Designing a minibinder for a bacterial YdhG-like domain-containing protein

How can a small helical protein fit a surface that mixes aromatic rings, charges of both signs and exposed backbone? This site on a bacterial YdhG-like domain-containing protein presents all of them, spread over strands and loops. Covering nonpolar surface is generally favorable, but each polar group taken out of water needs a suitable new partner.

The target sequence: MTDESSPSSRIDAKLEALADWRGEALARVRKLIHAADPEVIETVKWAKPTNPSGVPTWEHAGIICTGEVYKAYVKLTFARGAALDDPAGLFNAGFGGGTRRAIDLREGDDLDAAAFKTLVAEAVALNVGKASGTSG

The starting binder, 64 residues long: QEEEEEREQEFYSEYADDFAAWLARRYPEAVYLVGLRLSQLSRAERRRFNALFDEFFLSQGSSQ

Predicted complex (target, then binder):
């Protein structure tokens, strides 16, 4: 029997299976991403036998961010985070990268919803701007 | 410090197979970097690893 679910359905199943604060946190993040960019595309990448559900990935003219789930934290990786203006200081990880940055969320962390949506909107604008700006 | 390095290693391990396959096509001489732990890389190797991973990660989107 083959079960080929849509990316959004695969993300639904992953979050439901977590059944703890990590699933709730990522579900909240997912809603904020869609609120910030109603045209965002959900996909799942990098599925493998050790992680068959893969990594939830949000795209608009390229990767906006990914949501990795670990035992004690959730990591939100922004592919172009280093180029974003982050006045609220949401990025707290990924500083070894030249372009990417990350937000590590632990149990009990309070993610500033307005600041996060602004960060997502900036990431979308950057991707869209690079797509049109590269013609120059 | 040790916890921060462990989290970085966990992150890269998530992508190791896909990154190695991508490297084998684009930068075959660098594939060995994925077979090492971050703590085993020299400063120069760490810089190259990070730069190549950034390129890999950005290449994974549907359009750039």
């Amino acid at each position: 029997m083959t079960d080929e679910s849509s990316p959004s359905s695969r993300i639904d199943a992953k979050l439901e299976a977590l059944a703890d604060w990590r699933g709730e946190a990522l579900a909240r993040v997912r809603k904020l991403i869609h609120a910030a960019d109603p045209e965002v595309i959900e996909t799942v990448k990098w599925a493998k036998p050790t992680n068959p559900s893969g990594v939830p990935t949000w795209e608009h003219a390229g990767i906006i961010c990914t949501g990795e789930v670990y035992k004690a934290y959730v990591k939100l990786t922004f592919a172009r985070g280093a180029a974003l203006d982050d006045p609220a200081g949401l990025f707290n990880a990924g500083f070894g990268g030249g372009t990417r940055r990350a937000i590590d969320l632990r149990e009990g962390d309070d993610l500033d919803a307005a600041a996060f949506k602004t960060l997502v909107a900036e990431a979308v604008a950057l991707n869209v701007g690079k797509a049109s700006g590269t013609s120059g | 410090q040790e916890e921060e390095e462990e989290r970085e290693q966990e992150f890269y391990s998530e992508y190791a197979d896909d990154f190695a396959a991508w490297l084998a096509r684009r930068y075959p001489e660098a594939v060995y970097l994925v077979g090492l732990r971050l703590s085993q890389l020299s400063r120069a190797e760490r810089r190259r690893f990070n730069a190549l991973f950034d390129e890999f990660f950005l290449s994974q989107g549907s359009s750039q």

All structures and outcomes here are computed, so they are plausible predictions that no experiment has checked. Each design makes its swaps on the baseline, the best binder so far, and is compared with it.

1. Binder glutamate 8 goes to proline, aspartate 18 to glutamate and aspartate 54 to phenylalanine. The design ranks far worse, with no reliable placement on the target. In the baseline, Asp54 in helix 3 hydrogen-bonds to the backbone of target Gly98 and Thr99 and forms a salt bridge with target Arg100. Phenylalanine can do neither, and proline may also distort helix 1, so the blame cannot be assigned. The starting binder stays.

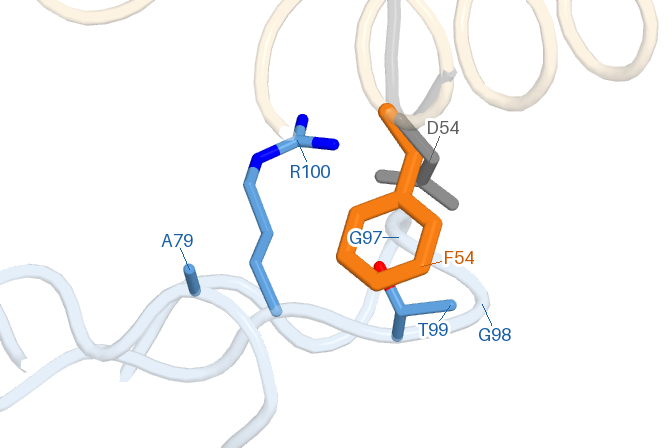
Aspartate 54 to phenylalanine is overlaid on the earlier pose near target Gly98, Thr99 and Arg100, with the old side chain gray, the new one orange and target residues blue. The close-ups each come from a single predicted structure, whose polar contacts are dashed; the description keeps to bonds found in a majority of the models.

2. Phenylalanine 11 goes to leucine and serine 62 to glycine. These swaps are expected to hurt and are dropped. From helix 1, Phe11 rests against target Glu68, Lys75, Thr77 and Arg100, whereas leucine reaches only Glu68 and Lys75. Gly62 preserves the backbone hydrogen bond to target Glu59, so the smaller side chain at 11 is the likelier cause.

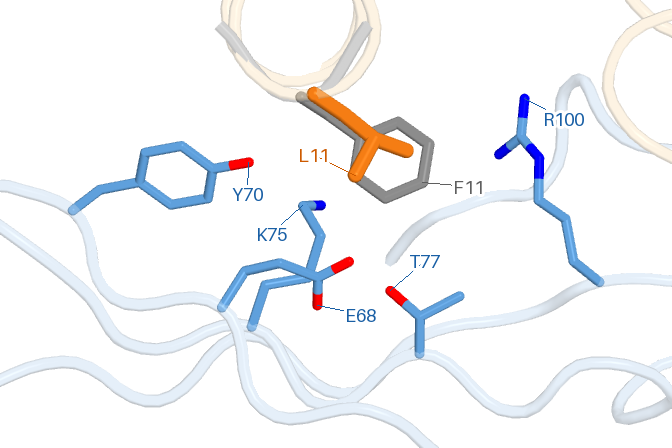
Phenylalanine 11 to leucine is shown with target Glu68, Lys75, Thr77 and Arg100.

3. With phenylalanine 53 to methionine, the modelled interaction gets weaker, and the baseline stands. Either side chain at this helix 3 position lies against target Arg100, but a ring probably suits arginine's flat, positive group better than a flexible chain does. Although helix 3 gains contacts nearby, binder Arg7 loses its salt bridge to target Asp104, and binder Glu10 lets go of target Tyr70 and Tyr73.

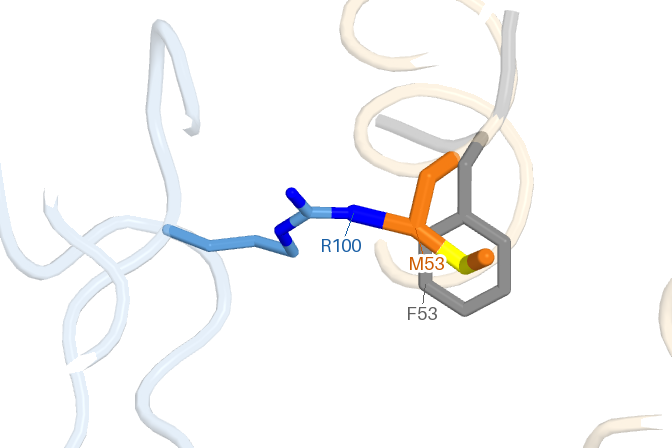
Phenylalanine 53 to methionine is shown beside target Arg100.

4. Serine 13 goes to glutamate, aspartate 17 to proline and phenylalanine 56 to tryptophan. This design ranks better and becomes the baseline. Where Phe56 in helix 3 only grazes target Trp46, the larger tryptophan ring settles against it. In helix 1, Pro17 gains contact with target Lys48, while Glu13 has no lasting partner. Added packing plausibly explains the gain, though no swap is tested alone.

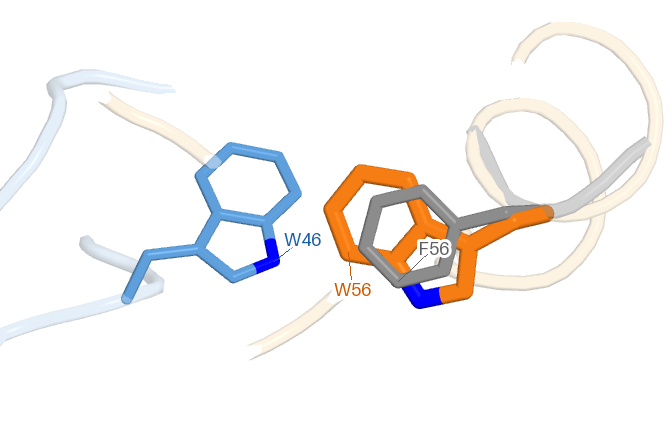
Phenylalanine 56 to tryptophan appears next to target Trp46.

5. Glutamate 10 goes to aspartate and aspartate 18 to histidine. The ranking hardly moves, and neither swap is kept. The shorter Asp10 still touches target Tyr70 and hydrogen-bonds to target Tyr73. Further along helix 1, His18 trades a salt bridge with target Lys48 for hydrogen bonds to the backbone of target Trp46 and Ala47, perhaps an even exchange.

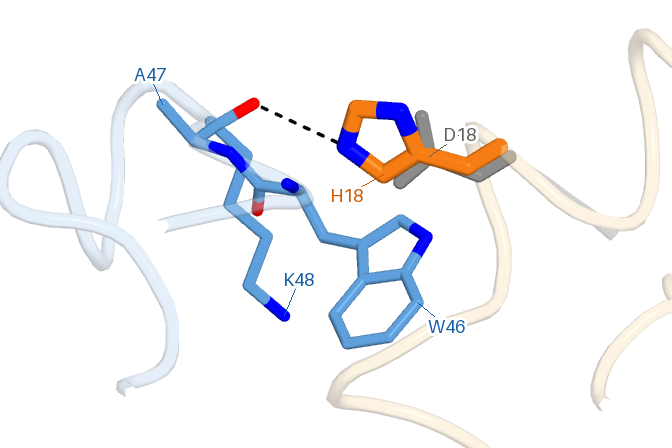
Aspartate 18 to histidine is drawn with target Trp46, Ala47 and Lys48.

6. Swapping glutamate 14 to phenylalanine leaves the modelled interaction about the same, so the baseline holds. Glu14, in helix 1, makes a backbone hydrogen bond to target Lys48 and a hydrogen bond to target Asn51. The ring gives these up and leans on target Asn51 and Val55. Packing may compensate for the lost polar contacts.

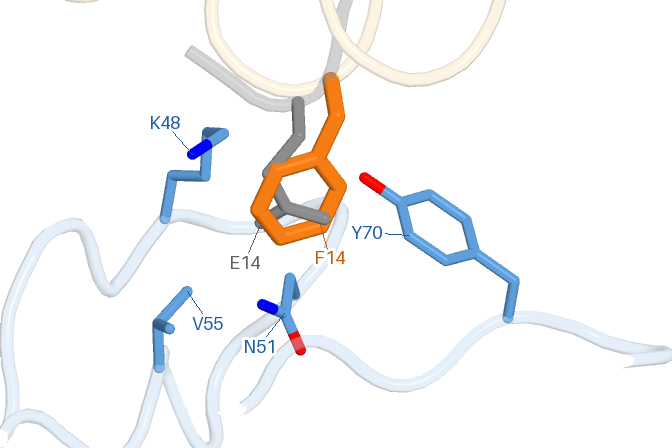
Glutamate 14 to phenylalanine is shown among target Lys48, Asn51, Val55 and Tyr70.

7. Leucine 41 goes to methionine and glycine 61 to glutamate. The pair is expected to help, and both carry forward. Loop position 41 makes no consistent target contact in either form. In the binder's tail, Gly61 only skims the surface, but Glu61 fits against target Gly62 and Ile63, hydrogen-bonds to the latter's backbone and forms a salt bridge with target Arg80. This well-partnered carboxylate is the probable source of the gain.

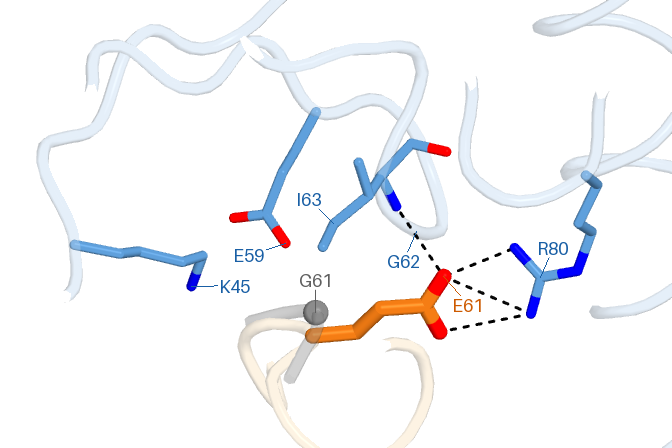
Glycine 61 to glutamate is shown with target Gly62, Ile63 and Arg80.

8. Glutamine 60 goes to tryptophan, serine 62 to tryptophan and glutamine 64 to leucine. The modelled interaction gets much weaker, and all are discarded. Gln60, at the end of helix 3, hydrogen-bonds to target Lys45 and Trp46, as binder Ser62 does to target Lys45 and Glu59. The tryptophans find surface to cover but lose those bonds, and binder Glu61 loses its bond to the backbone of target Ile63. Leu64 hardly reaches the target. Bulk seems a poor substitute for this polar network.

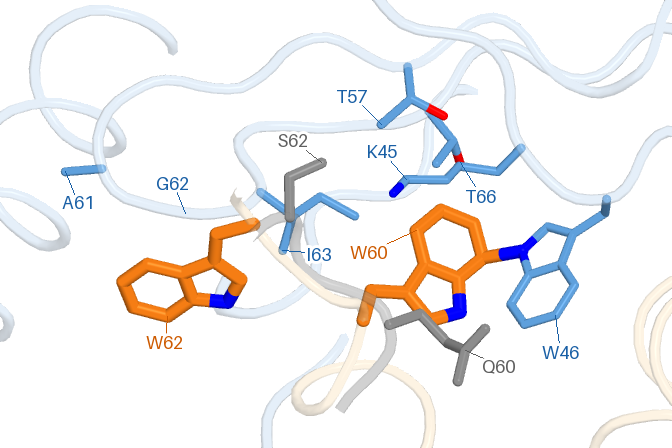
Glutamine 60 to tryptophan and serine 62 to tryptophan appear with target Lys45, Trp46, Ala61, Gly62, Ile63 and Thr66.

9. Glutamate 14 to threonine ranks better and joins the baseline. Threonine keeps the backbone hydrogen bond to target Lys48, gives up the bond to target Asn51, and hydrogen-bonds to target Tyr70, which glutamate only touches. Since phenylalanine is tolerated here too, the negative charge appears dispensable, and a short side chain with a hydroxyl may simply fit better.

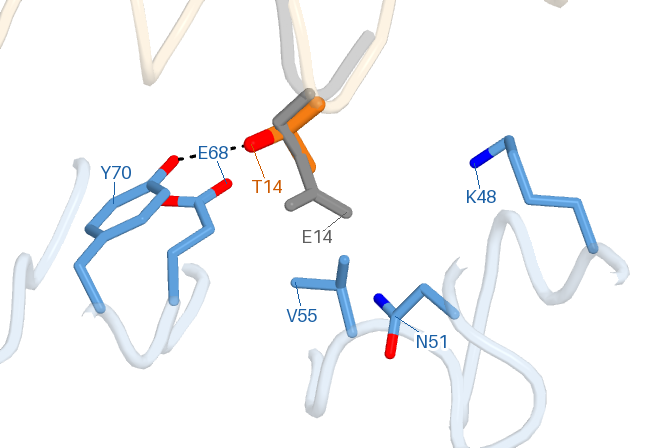
Glutamate 14 to threonine is drawn near target Lys48, Asn51 and Tyr70.

10. Arginine 7 goes to tyrosine and serine 62 to histidine. Together they are expected to hurt, leaving the baseline unchanged. In helix 1, Tyr7 replaces a like-charge approach to target Arg106 with a hydrogen bond, but forfeits the salt bridge to target Asp104. His62 loses serine's bonds to target Lys45 and Glu59 and finds no stable alternative. Either loss could account for the result.

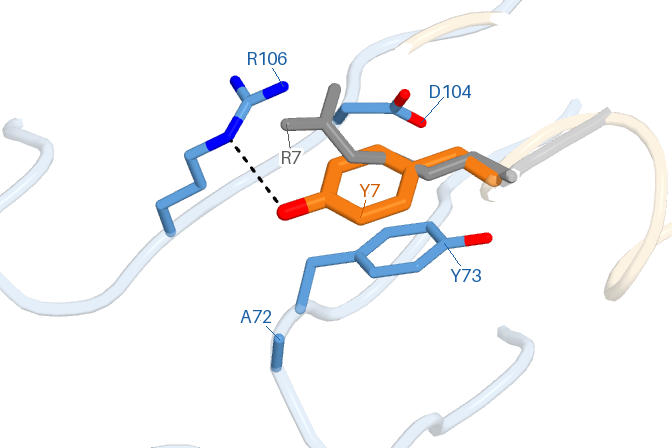
Arginine 7 to tyrosine is shown with target Tyr73, Asp104 and Arg106.

11. Tyrosine 12 goes to phenylalanine and tyrosine 15 to arginine. The modelled interaction gets stronger, making this the baseline. Phe12 stays against target Arg100 without tyrosine's hydrogen bond. Arg15 still lies on target Trp46 and turns a hydrogen bond to target Glu68 into a salt bridge, despite the nearby positive charge of target Lys48. Elsewhere in helix 1, Glu3 and Glu8 gain salt bridges to target Arg106 and Lys75 respectively, while binder Phe11 loses some packing and Thr14 its bond to target Tyr70. Better charge pairing may outweigh those losses.

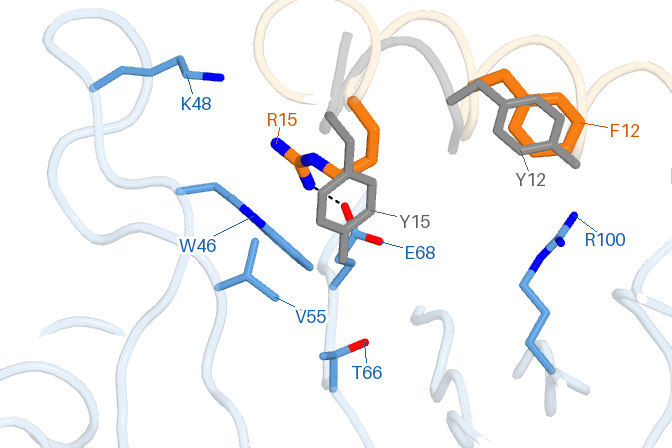
Tyrosine 15 to arginine and tyrosine 12 to phenylalanine appear with target Trp46, Lys48, Glu68 and Arg100.

12. Phenylalanine 12 goes to aspartate and phenylalanine 57 to histidine. The design ranks far worse and is set aside, as no dependable complex emerges. In the baseline, Phe12 covers target Arg100, and Phe57 in helix 3 nestles among target Trp46, Ile63, Thr77 and Ala79. That largely nonpolar patch probably suits histidine poorly, while aspartate cannot supply a ring's flat face.

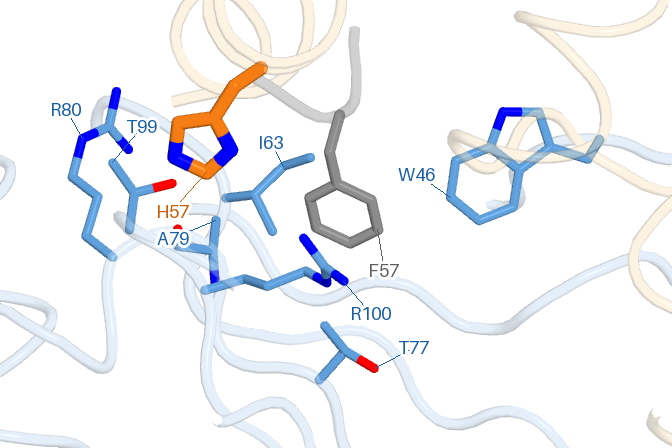
Phenylalanine 57 to histidine is overlaid on the earlier pose among target Trp46, Ile63, Thr77 and Ala79.

13. Glutamate 10 goes to arginine and glutamate 61 to leucine. This is expected to hurt badly, and both glutamates stay. Arg10 still touches target Tyr70 but loses the hydrogen bond to target Tyr73. Leu61 retains contact only with target Gly62, giving up the Ile63 backbone and Arg80. The missing polar partners are a likely cause, at either position or both.

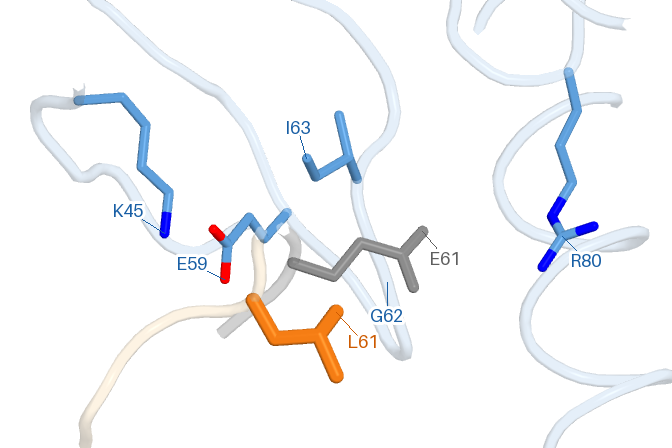
Glutamate 61 to leucine is shown near target Gly62, Ile63 and Arg80.

14. With aspartate 18 to serine and glutamate 61 to alanine, the modelled interaction gets far weaker, and the baseline remains. Ser18 loses the salt bridge to target Lys48 and most of the contact with target Trp46. Ala61, like leucine, reaches only target Gly62. Design 5 loses the Lys48 bridge without harm, which points toward position 61, although histidine makes compensating bonds that serine lacks.

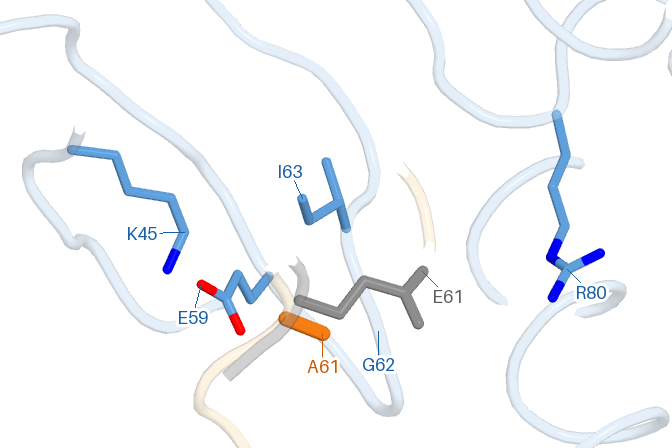
Glutamate 61 to alanine is drawn with target Gly62, Ile63 and Arg80.

15. Glutamate 8 goes to serine, phenylalanine 11 to threonine and proline 17 to serine. The result ranks far worse and is not kept. Its position on the target is uncertain, so only the old contacts offer clues. Binder Glu8 pairs with target Lys75 and hydrogen-bonds to the backbone of target Gly94, while binder Phe11 rests on the same lysine. Shortening both may undo this part of the interface. Binder Pro17 by now scarcely meets the target.

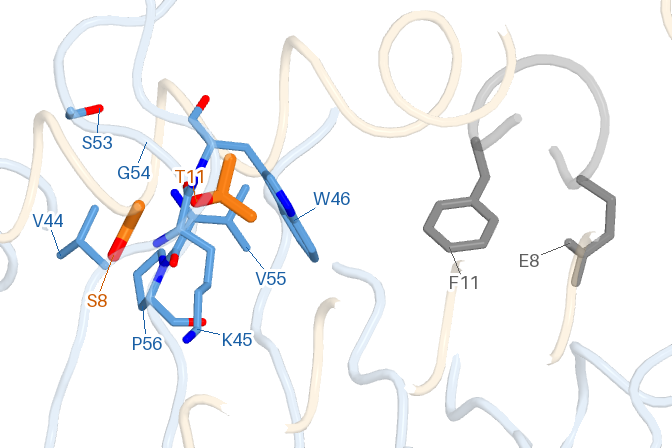
Glutamate 8 to serine and phenylalanine 11 to threonine are overlaid on the earlier pose, with target Lys45, Trp46 and Val55 drawn.

16. Glutamate 8 goes to lysine and glutamate 10 to glutamine. These swaps are expected to hurt greatly and are dropped, with no trustworthy binding arrangement predicted. Lys8 would put a positive charge beside target Lys75, replacing attraction with repulsion. Glutamine could in principle keep the hydrogen bond to target Tyr73, so the charge reversal is the stronger suspect.

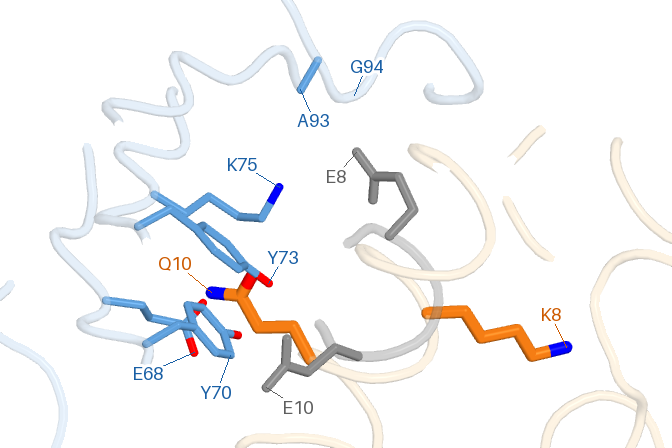
Glutamate 10 to glutamine and glutamate 8 to lysine are overlaid on the earlier pose near target Tyr70, Tyr73, Lys75 and Gly94.

17. Phenylalanine 12 goes to serine and phenylalanine 53 to tyrosine. The design ranks far worse and cannot be placed reliably, so the baseline holds. Both original rings lie against target Arg100. Serine removes a ring, and tyrosine adds a hydroxyl that may lack room or a partner. Design 12 also lacks the ring at 12, but neither design isolates that change.

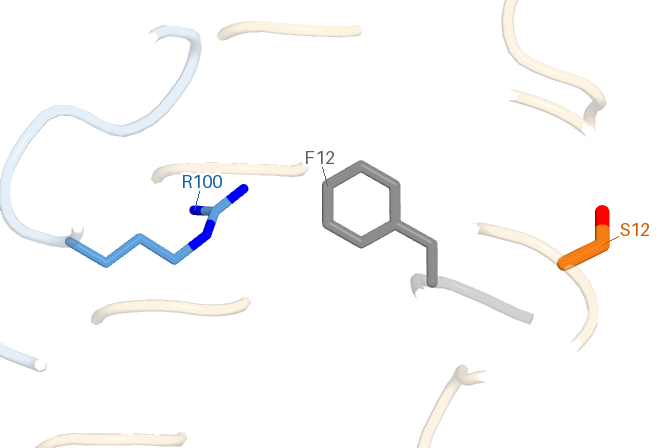
Phenylalanine 12 to serine is overlaid on the earlier pose beside target Arg100.

The best binder overall is design 11, which also carries the swaps from designs 4, 7 and 9. It ranks far better than the start, and its interface is predicted with confidence.

Its sequence: QEEEEEREQEFFETRAPDFAAWLARRYPEAVYLVGLRLSQMSRAERRRFNALFDEWFLSQESSQ

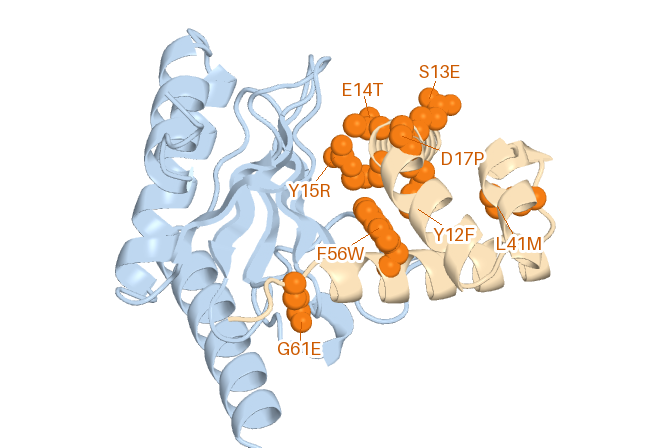
The whole final complex shows the target in pale blue and the binder in pale orange, with side chains that differ from the start as orange spheres.

For this target, the predictions favor aromatic packing bordered by matched charges. Binder Phe57 occupies the nonpolar patch beside target Trp46, and binder Trp56 adds a broad ring against that tryptophan. Phenylalanines at binder positions 12 and 53 meet target Arg100, and another at 11 covers target Lys75. Along helix 1, the favored pattern has acids at 3, 8 and 18 facing target Arg106, Lys75 and Lys48, and arginines at 7 and 15 facing target Asp104 and Glu68. Either acid appears acceptable at 10, and threonine is preferred at 14.

Where the target exposes loop backbone near an arginine, the predictions favor carboxylates, namely binder Asp54 and Glu61, with polar Gln60 and Ser62 securing the tail. They disfavor designs that shrink the interface rings or make them polar, remove the acids at 54 or 61, reverse the charge at 8, or crowd the tail with bulky residues. Most of these preferences come from combined swaps, and only those at 14 and 53 rest on swaps made alone.